The target was a DUF1657 domain-containing protein, possibly represented here by a single domain. Its binding site was largely helical, with hydrophobic side chains set among serines and charged residues. A 94-residue minibinder met this surface mainly through two helices.

Target sequence: MTIVSNLKSCIASMKGAKESLSRLVLLSSADQAKRAFHESMMEMEEIEQDLTKRLAVIERKKPQYKS

Starting binder, the initial lead: DDEDDDEIDEDLIALYKRLIEPFLPVAEIVKELAESSDPDDEDVEEEIRELAESAVTNMGNAMLILAKLAGDPGMVEETKALFREFRRRLRRAR

Co-folded model of the target and the binder:
């Protein structure tokens, strides 16, 4: 399994976590829990964006990885 | 590819460490939910529990992938240990 394939799987997992956290923000009634889920969701978004940018650089430098 | 591996490893380690920050608060809330379940509100509590478990599982999968790509067996084992502790807490709560 290639580095690119593994990184794509990692991004998919991060997206899944963000989706779950987004729903948890909506469903949770306790303010402290809603804030913790929302902050975690925002951090996950930031991390995912950084990883996506890194993956794009890898694919551009080494085109053999883009499959 | 070989000459870029060290920089990639450092980036992956940094991303792993960044994931710990959102993981710990979410895992702590899941533990609290497991300890204080209310059987009269089963529908909402069950969905919240399932979503929290899904969030932690997806975070752990991402951390595991980063640890394996960084080539650090200690990080892999730490990630697995966090998963085992989290799942153990969920089972006890039921």

All structures and outcomes came from computational prediction, and none was measured. Replaced residues belong to the binder, and the partners they touched belong to the target.

## Mutant 1

The replacements were p.Asp1Glu, p.Leu51Asn and p.Leu66Ala. Asp1 had touched Lys62, Leu51 had lain against Ser20, Arg23 and Leu24, and Leu66 against Cys10. The mutant was predicted to match the current lead in binding and was not retained. Asn51 kept Arg23 and Leu24, while Glu1 and Ala66 had no stable partners, suggesting that their lost contacts were dispensable.

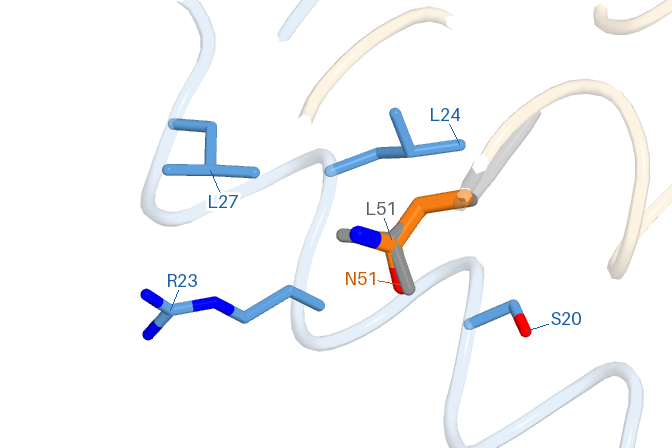
Position of p.Leu51Asn near target Ser20, Arg23 and Leu24, with the old side chain gray, the new one orange and target residues blue. Throughout, dashed lines are the polar contacts of just the one model drawn; the text counts only contacts that most of the models share.

## Mutant 2

Here p.Arg18Glu accompanied p.Glu47Pro. Arg18 had contacted Ile47 and formed a salt bridge with Asp50, while Glu47 had paired with Arg23 and touched Leu27. Predicted recognition was about equal to that of the current lead, which stayed. Glu18 kept Ile47 but faced the like charge of Asp50, and Pro47 only grazed Leu27. Neither salt bridge appeared essential.

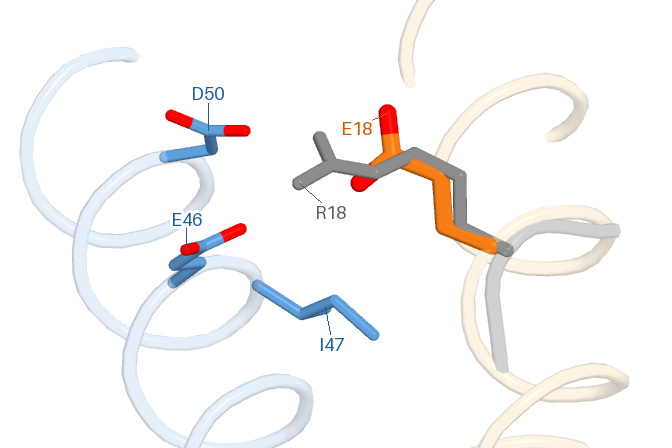
Position of p.Arg18Glu near target Glu46, Ile47 and Asp50.

## Mutant 3

This mutant combined p.Asp1Asn, p.Glu21Phe and p.Ala62Pro. Asp1 had touched Lys62, Glu21 had sat near the similarly charged Glu43, and Ala62 had contacted Met14. The predicted outcome was a large loss against the current lead. Asn1 lost its partner, Phe21 lay against Glu43, and Pro62 met Cys10, Ser13 and Met14. Binder Val26, Ile65 and Leu69 also lost contacts, so proline may have distorted the second helix.

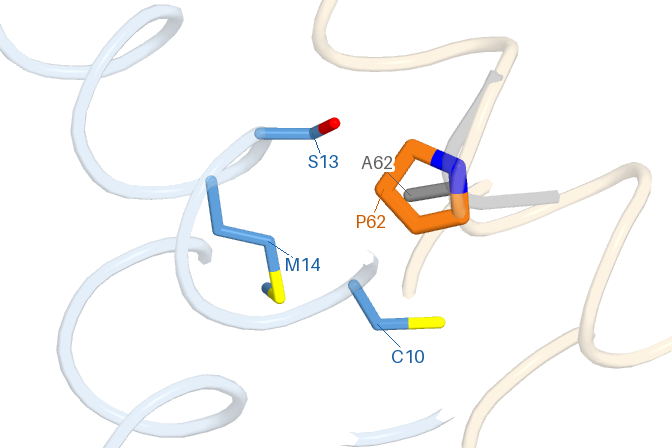
Position of p.Ala62Pro near target Cys10, Ser13 and Met14.

## Mutant 4

The replacements were p.Leu12Lys, p.Glu21Leu and p.Leu51Met. Leu12 had grazed Leu7, Glu21 had neighboured Glu43, and Leu51 had contacted Ser20, Arg23 and Leu24. The mutant was predicted to bind far less well than the current lead. Lys12 had no stable partner, Leu21 scarcely reached Glu43, and Met51 kept Arg23 and Leu24. These modest shifts did not explain the loss.

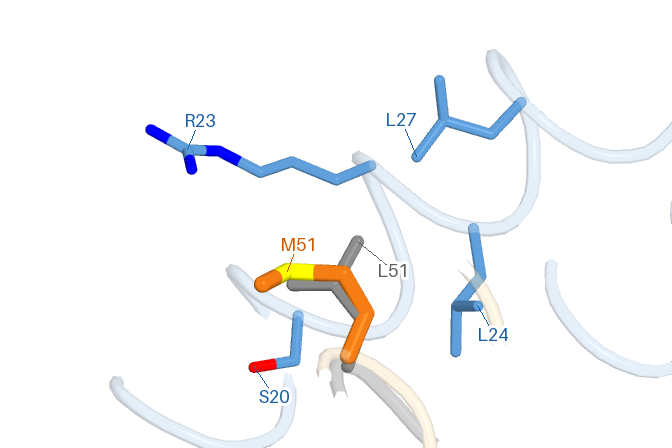
Position of p.Leu51Met near target Ser20, Arg23 and Leu24.

## Mutant 5

Here p.Ile8Trp accompanied p.Met59Ile. Ile8 had brushed Arg54, and Met59 had contacted Leu21 and Met44. Modelled recognition was comparable to that of the current lead, which stayed. Trp8 spread across Ile3, Leu7, Arg54 and Ile58, whereas Ile59 kept only Met44, so the effects may have cancelled.

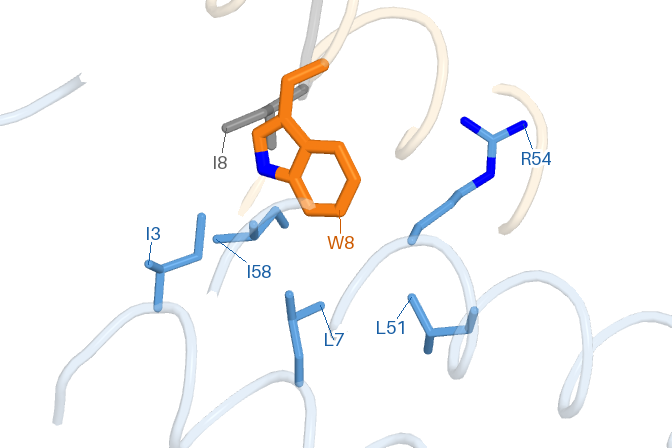
Position of p.Ile8Trp near target Ile3, Leu7, Arg54 and Ile58.

## Mutant 6

This mutant combined p.Glu21Lys, p.Val26Glu and p.Leu66Gln. Glu21 had neighboured Glu43, Val26 had rested on Leu21 and Phe37, and Leu66 on Cys10. The computed outcome was a large loss against the current lead. No reliable binding arrangement emerged. Burying glutamate against a hydrophobic patch was a plausible, though unisolated, cause.

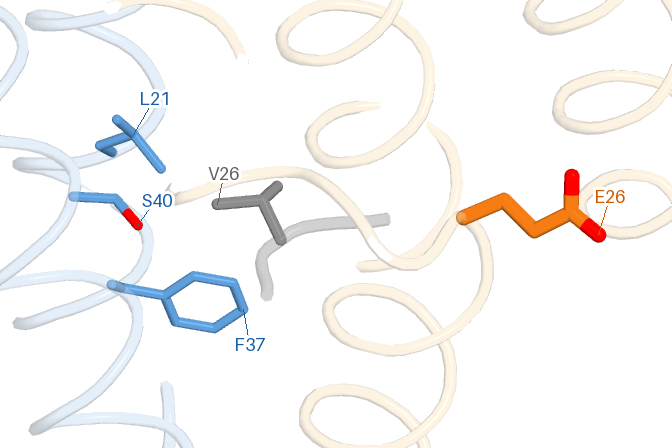
Position of p.Val26Glu near target Leu21 and Phe37, with the mutant overlaid on the earlier design's pose.

## Mutant 7

The replacements were p.Asp11Glu, p.Glu47Gln and p.Leu51Thr. Asp11 had formed a salt bridge with Arg54, Glu47 had paired with Arg23 and touched Leu27, and Leu51 had contacted Ser20, Arg23 and Leu24. The mutant was predicted to outperform the current lead and took its place. The longer Glu11 added packing to its salt bridge, Gln47 hydrogen-bonded to Arg23 while keeping Leu27, and Thr51 retained all its partners. Threonine's hydroxyl and methyl groups may have suited this mixed surface, although no replacement could be credited alone.

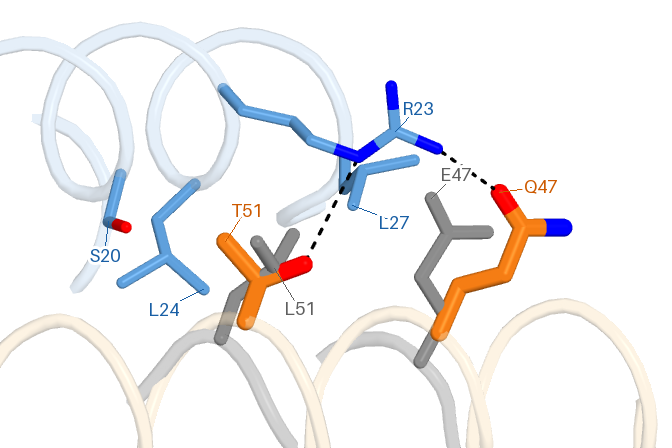
Positions of p.Leu51Thr and p.Glu47Gln near target Ser20, Arg23, Leu24 and Leu27.

## Mutant 8

Here p.Ser54Asp accompanied p.Ala55Leu. Ser54 had hydrogen-bonded to Ser20, and Ala55 had grazed Ala17, Ser20 and Leu24. Predicted recognition was similar to that of the current lead, which stayed. Leu55 settled against Ala17, Ser20 and Leu21, but Asp54 lost the hydrogen bond, possibly offsetting the added packing.

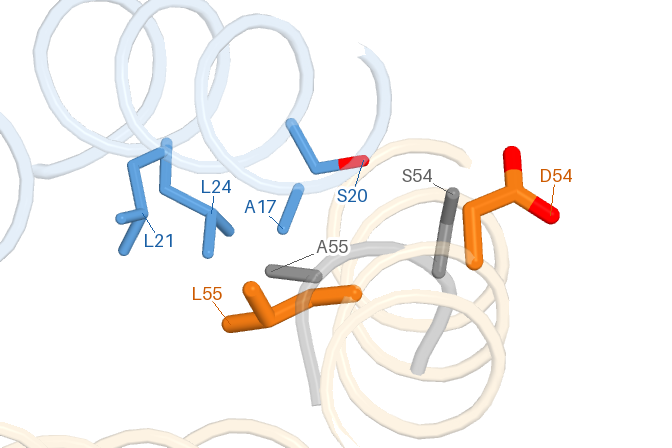
Positions of p.Ala55Leu and p.Ser54Asp near target Ala17, Ser20, Leu21 and Leu24.

## Mutant 9

This mutant combined p.Glu11Leu and p.Ala52Gly. Glu11 had lain along Arg54 in a salt bridge, and Ala52 had brushed Leu24. The predicted outcome was a gain over the current lead, and both replacements were carried forward. Leu11 still touched Arg54, perhaps through the arginine's aliphatic stem, and Gly52 remained marginal to Leu24. The contacts offered no clear explanation.

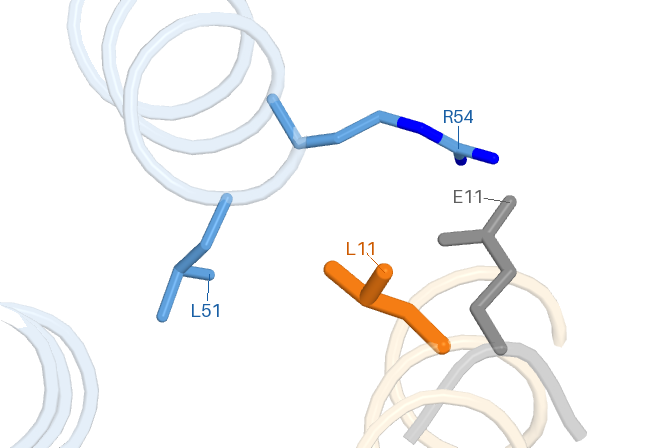
Position of p.Glu11Leu near target Leu51 and Arg54.

## Mutant 10

The replacements were p.Asp4Ser, p.Ile48Thr and p.Ile65Val. Asp4 had touched Lys62, Ile48 had contacted Leu27, and Ile65 had covered Asn6, Ser9 and Cys10. The mutant was predicted to bind about as well as the current lead and was not retained. Ser4 and Thr48 made only glancing contacts, and Val65 kept just Asn6, suggesting that these positions tolerated trimming.

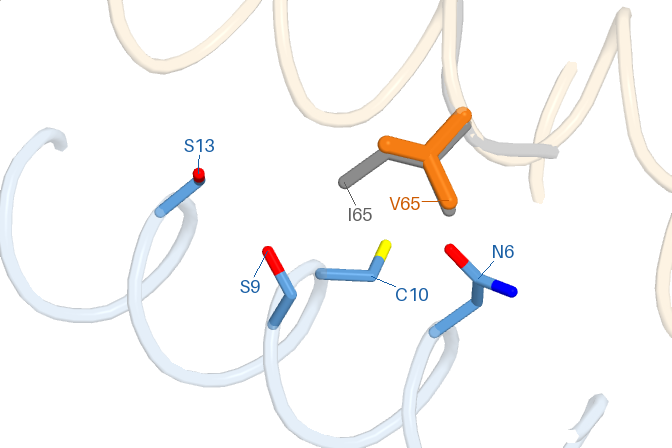
Position of p.Ile65Val near target Asn6, Ser9 and Cys10.

## Mutant 11

Here p.Leu11Glu accompanied p.Pro22Val. Leu11 had touched Arg54, and Pro22 had rested on Ser40, Glu43 and Met44. Modelled recognition was level with that of the current lead, which stayed. Glu11 restored the salt bridge and Val22 kept proline's partners. Unless valine masked a difference, position 11 had no strong preference for leucine over glutamate.

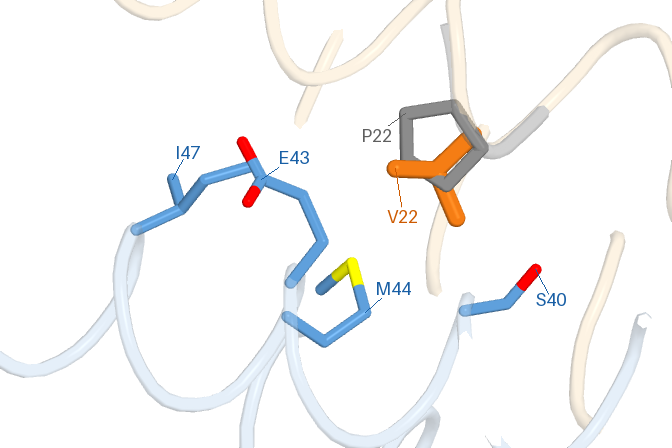
Position of p.Pro22Val near target Ser40, Glu43 and Met44.

## Mutant 12

This mutant combined p.Asn58Tyr and p.Met59Lys. Asn58 had covered Gly16 and Ala17, and Met59 had contacted Met44. The computed outcome was a large loss against the current lead. Tyr58 additionally reached Ser13, but Lys59 left Met44 and only brushed Ala17. Binder Ser54 lost its hydrogen bond and Ala55 its contact with Leu21. A charge at a hydrophobic position, or the bulky ring, may have shifted the helix.

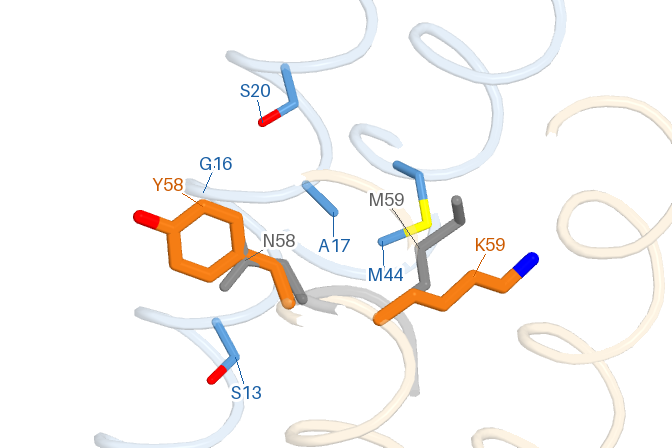
Positions of p.Asn58Tyr and p.Met59Lys near target Ser13, Gly16, Ala17 and Met44.

## Mutant 13

The replacements were p.Gln47Lys, p.Ala62Phe and p.Leu66Asp. Gln47 had hydrogen-bonded to Arg23, Ala62 had grazed Cys10, Ser13 and Met14, and Leu66 had contacted Cys10. The mutant was predicted to fall far below the current lead in binding. The complex could not be modelled with confidence. Lysine beside arginine, crowding by phenylalanine and burial of aspartate were all possible causes.

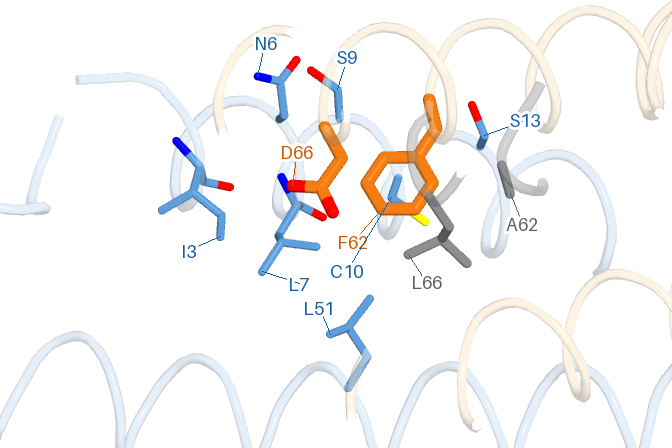
Positions of p.Ala62Phe and p.Leu66Asp near target Leu7, Cys10 and Ser13, with the mutant overlaid on the earlier design's pose.

## Mutant 14

Here p.Pro22Leu accompanied p.Ala55Gly and p.Asn58Ala. Pro22 had contacted Ser40, Glu43 and Met44, Ala55 had touched Leu21, and Asn58 had covered Gly16 and Ala17. Predicted recognition was about equal to that of the current lead, which stayed. Leu22 kept its partners and Ala58 kept Ala17. The Gly55 backbone hydrogen-bonded to Ser20, perhaps compensating for the bond lost by binder Ser54.

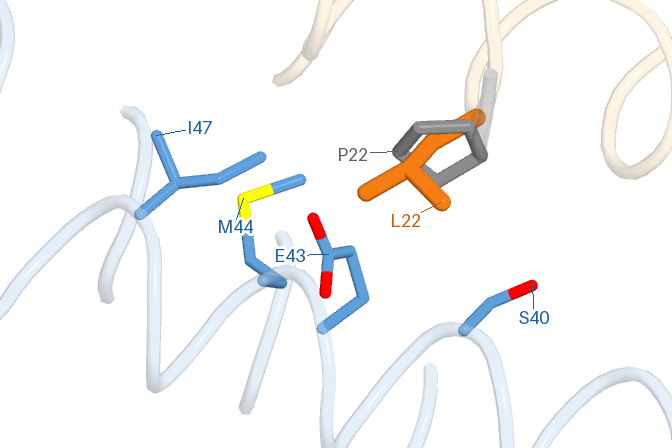
Position of p.Pro22Leu near target Ser40, Glu43 and Met44.

## Mutant 15

This mutant combined p.Ile48His, p.Asn58Leu and p.Ala62Met. Ile48 had touched Leu27, Asn58 had covered Gly16 and Ala17, and Ala62 had grazed Cys10, Ser13 and Met14. The predicted outcome was a large loss against the current lead. His48 added a hydrogen bond to Ser28, Leu58 kept its partners, and Met62 reached Ser13, Met14 and Met44. Binder Leu19 lost Met14 and Pro22 lost Met44, suggesting that the longer side chain at 62 displaced the first helix.

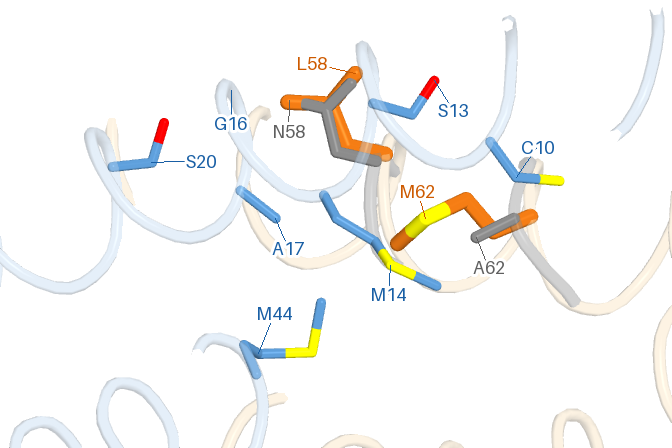
Positions of p.Asn58Leu and p.Ala62Met near target Ser13, Met14, Ala17 and Met44.

## Mutant 16

The replacements were p.Asn58Leu and p.Asn61Thr. Asn58 had covered Gly16 and Ala17, and Asn61 had brushed Ser13. The mutant was predicted to match the current lead in binding and was not retained. Both new residues contacted Ser13, and Leu58 kept Gly16 and Ala17. This tolerance pointed to His48 or Met62 as the likelier problem in mutant 15.

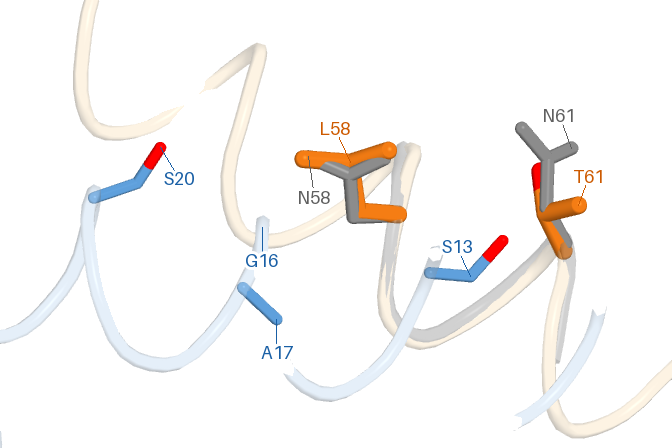
Positions of p.Asn58Leu and p.Asn61Thr near target Ser13, Gly16 and Ala17.

## Mutant 17

Here p.Leu15Val accompanied p.Leu19Val. Leu15 had contacted Leu51, and Leu19 had rested on Met14, Met44 and Ile47. Modelled recognition was similar to that of the current lead, which stayed. Val15 made only glancing contacts and Val19 kept just Ile47. New contacts, from binder Leu11 to Leu51 and binder Asn61 to Ser13, may have compensated.

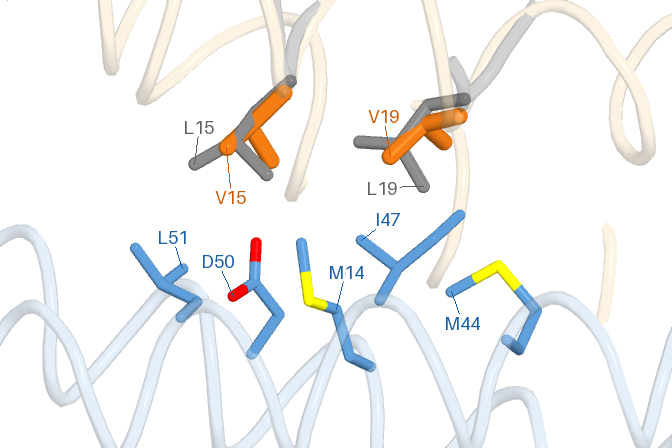
Positions of p.Leu19Val and p.Leu15Val near target Met14, Met44, Ile47 and Leu51.

## Final design and target preferences

Mutant 9 was the best design overall, differing from the start by p.Asp11Leu, p.Glu47Gln, p.Leu51Thr and p.Ala52Gly. It was predicted to bind far better than the starting binder, through a confidently modelled interface.

Final sequence: DDEDDDEIDELLIALYKRLIEPFLPVAEIVKELAESSDPDDEDVEEQIRETGESAVTNMGNAMLILAKLAGDPGMVEETKALFREFRRRLRRAR

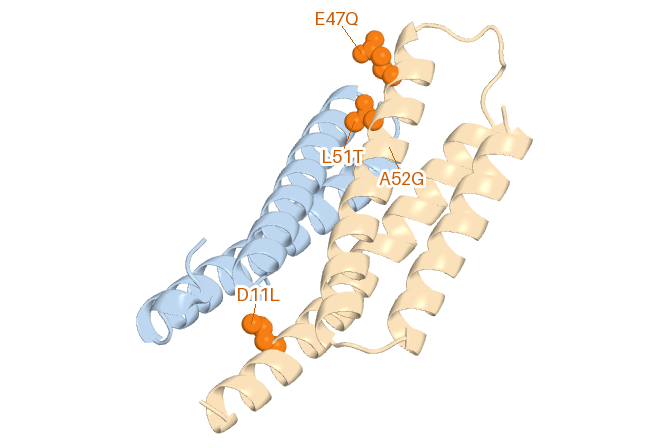
The final complex, with the target pale blue, the binder pale orange and side chains differing from the start as orange spheres.

The predictions favored a nonpolar core. Binder positions 15, 19, 22, 26 and 59 covered target Met14, Leu21, Phe37, Met44, Ile47 and Leu51, while binder positions 65, 66 and 69 covered the stretch from target Ile3 to Cys10. Exchanges among aliphatic residues were tolerated at several of these positions. Toward the edge, the favored combination placed Gln47 and Thr51 against target Arg23 and its neighbours, with Gly52 alongside and leucine or glutamate at 11 against target Arg54. Individual salt bridges appeared dispensable, and extra contacts alone did not ensure a predicted gain.

The predictions argued for keeping alanine at binder position 62, rather than proline or a bulky residue, and for avoiding charge at 26, 59 and 66. Every mutant that replaced binder Glu21 also fared much worse, despite that residue's proximity to target Glu43. Each of these cautions rested on combined replacements, so the individual causes remained inferences.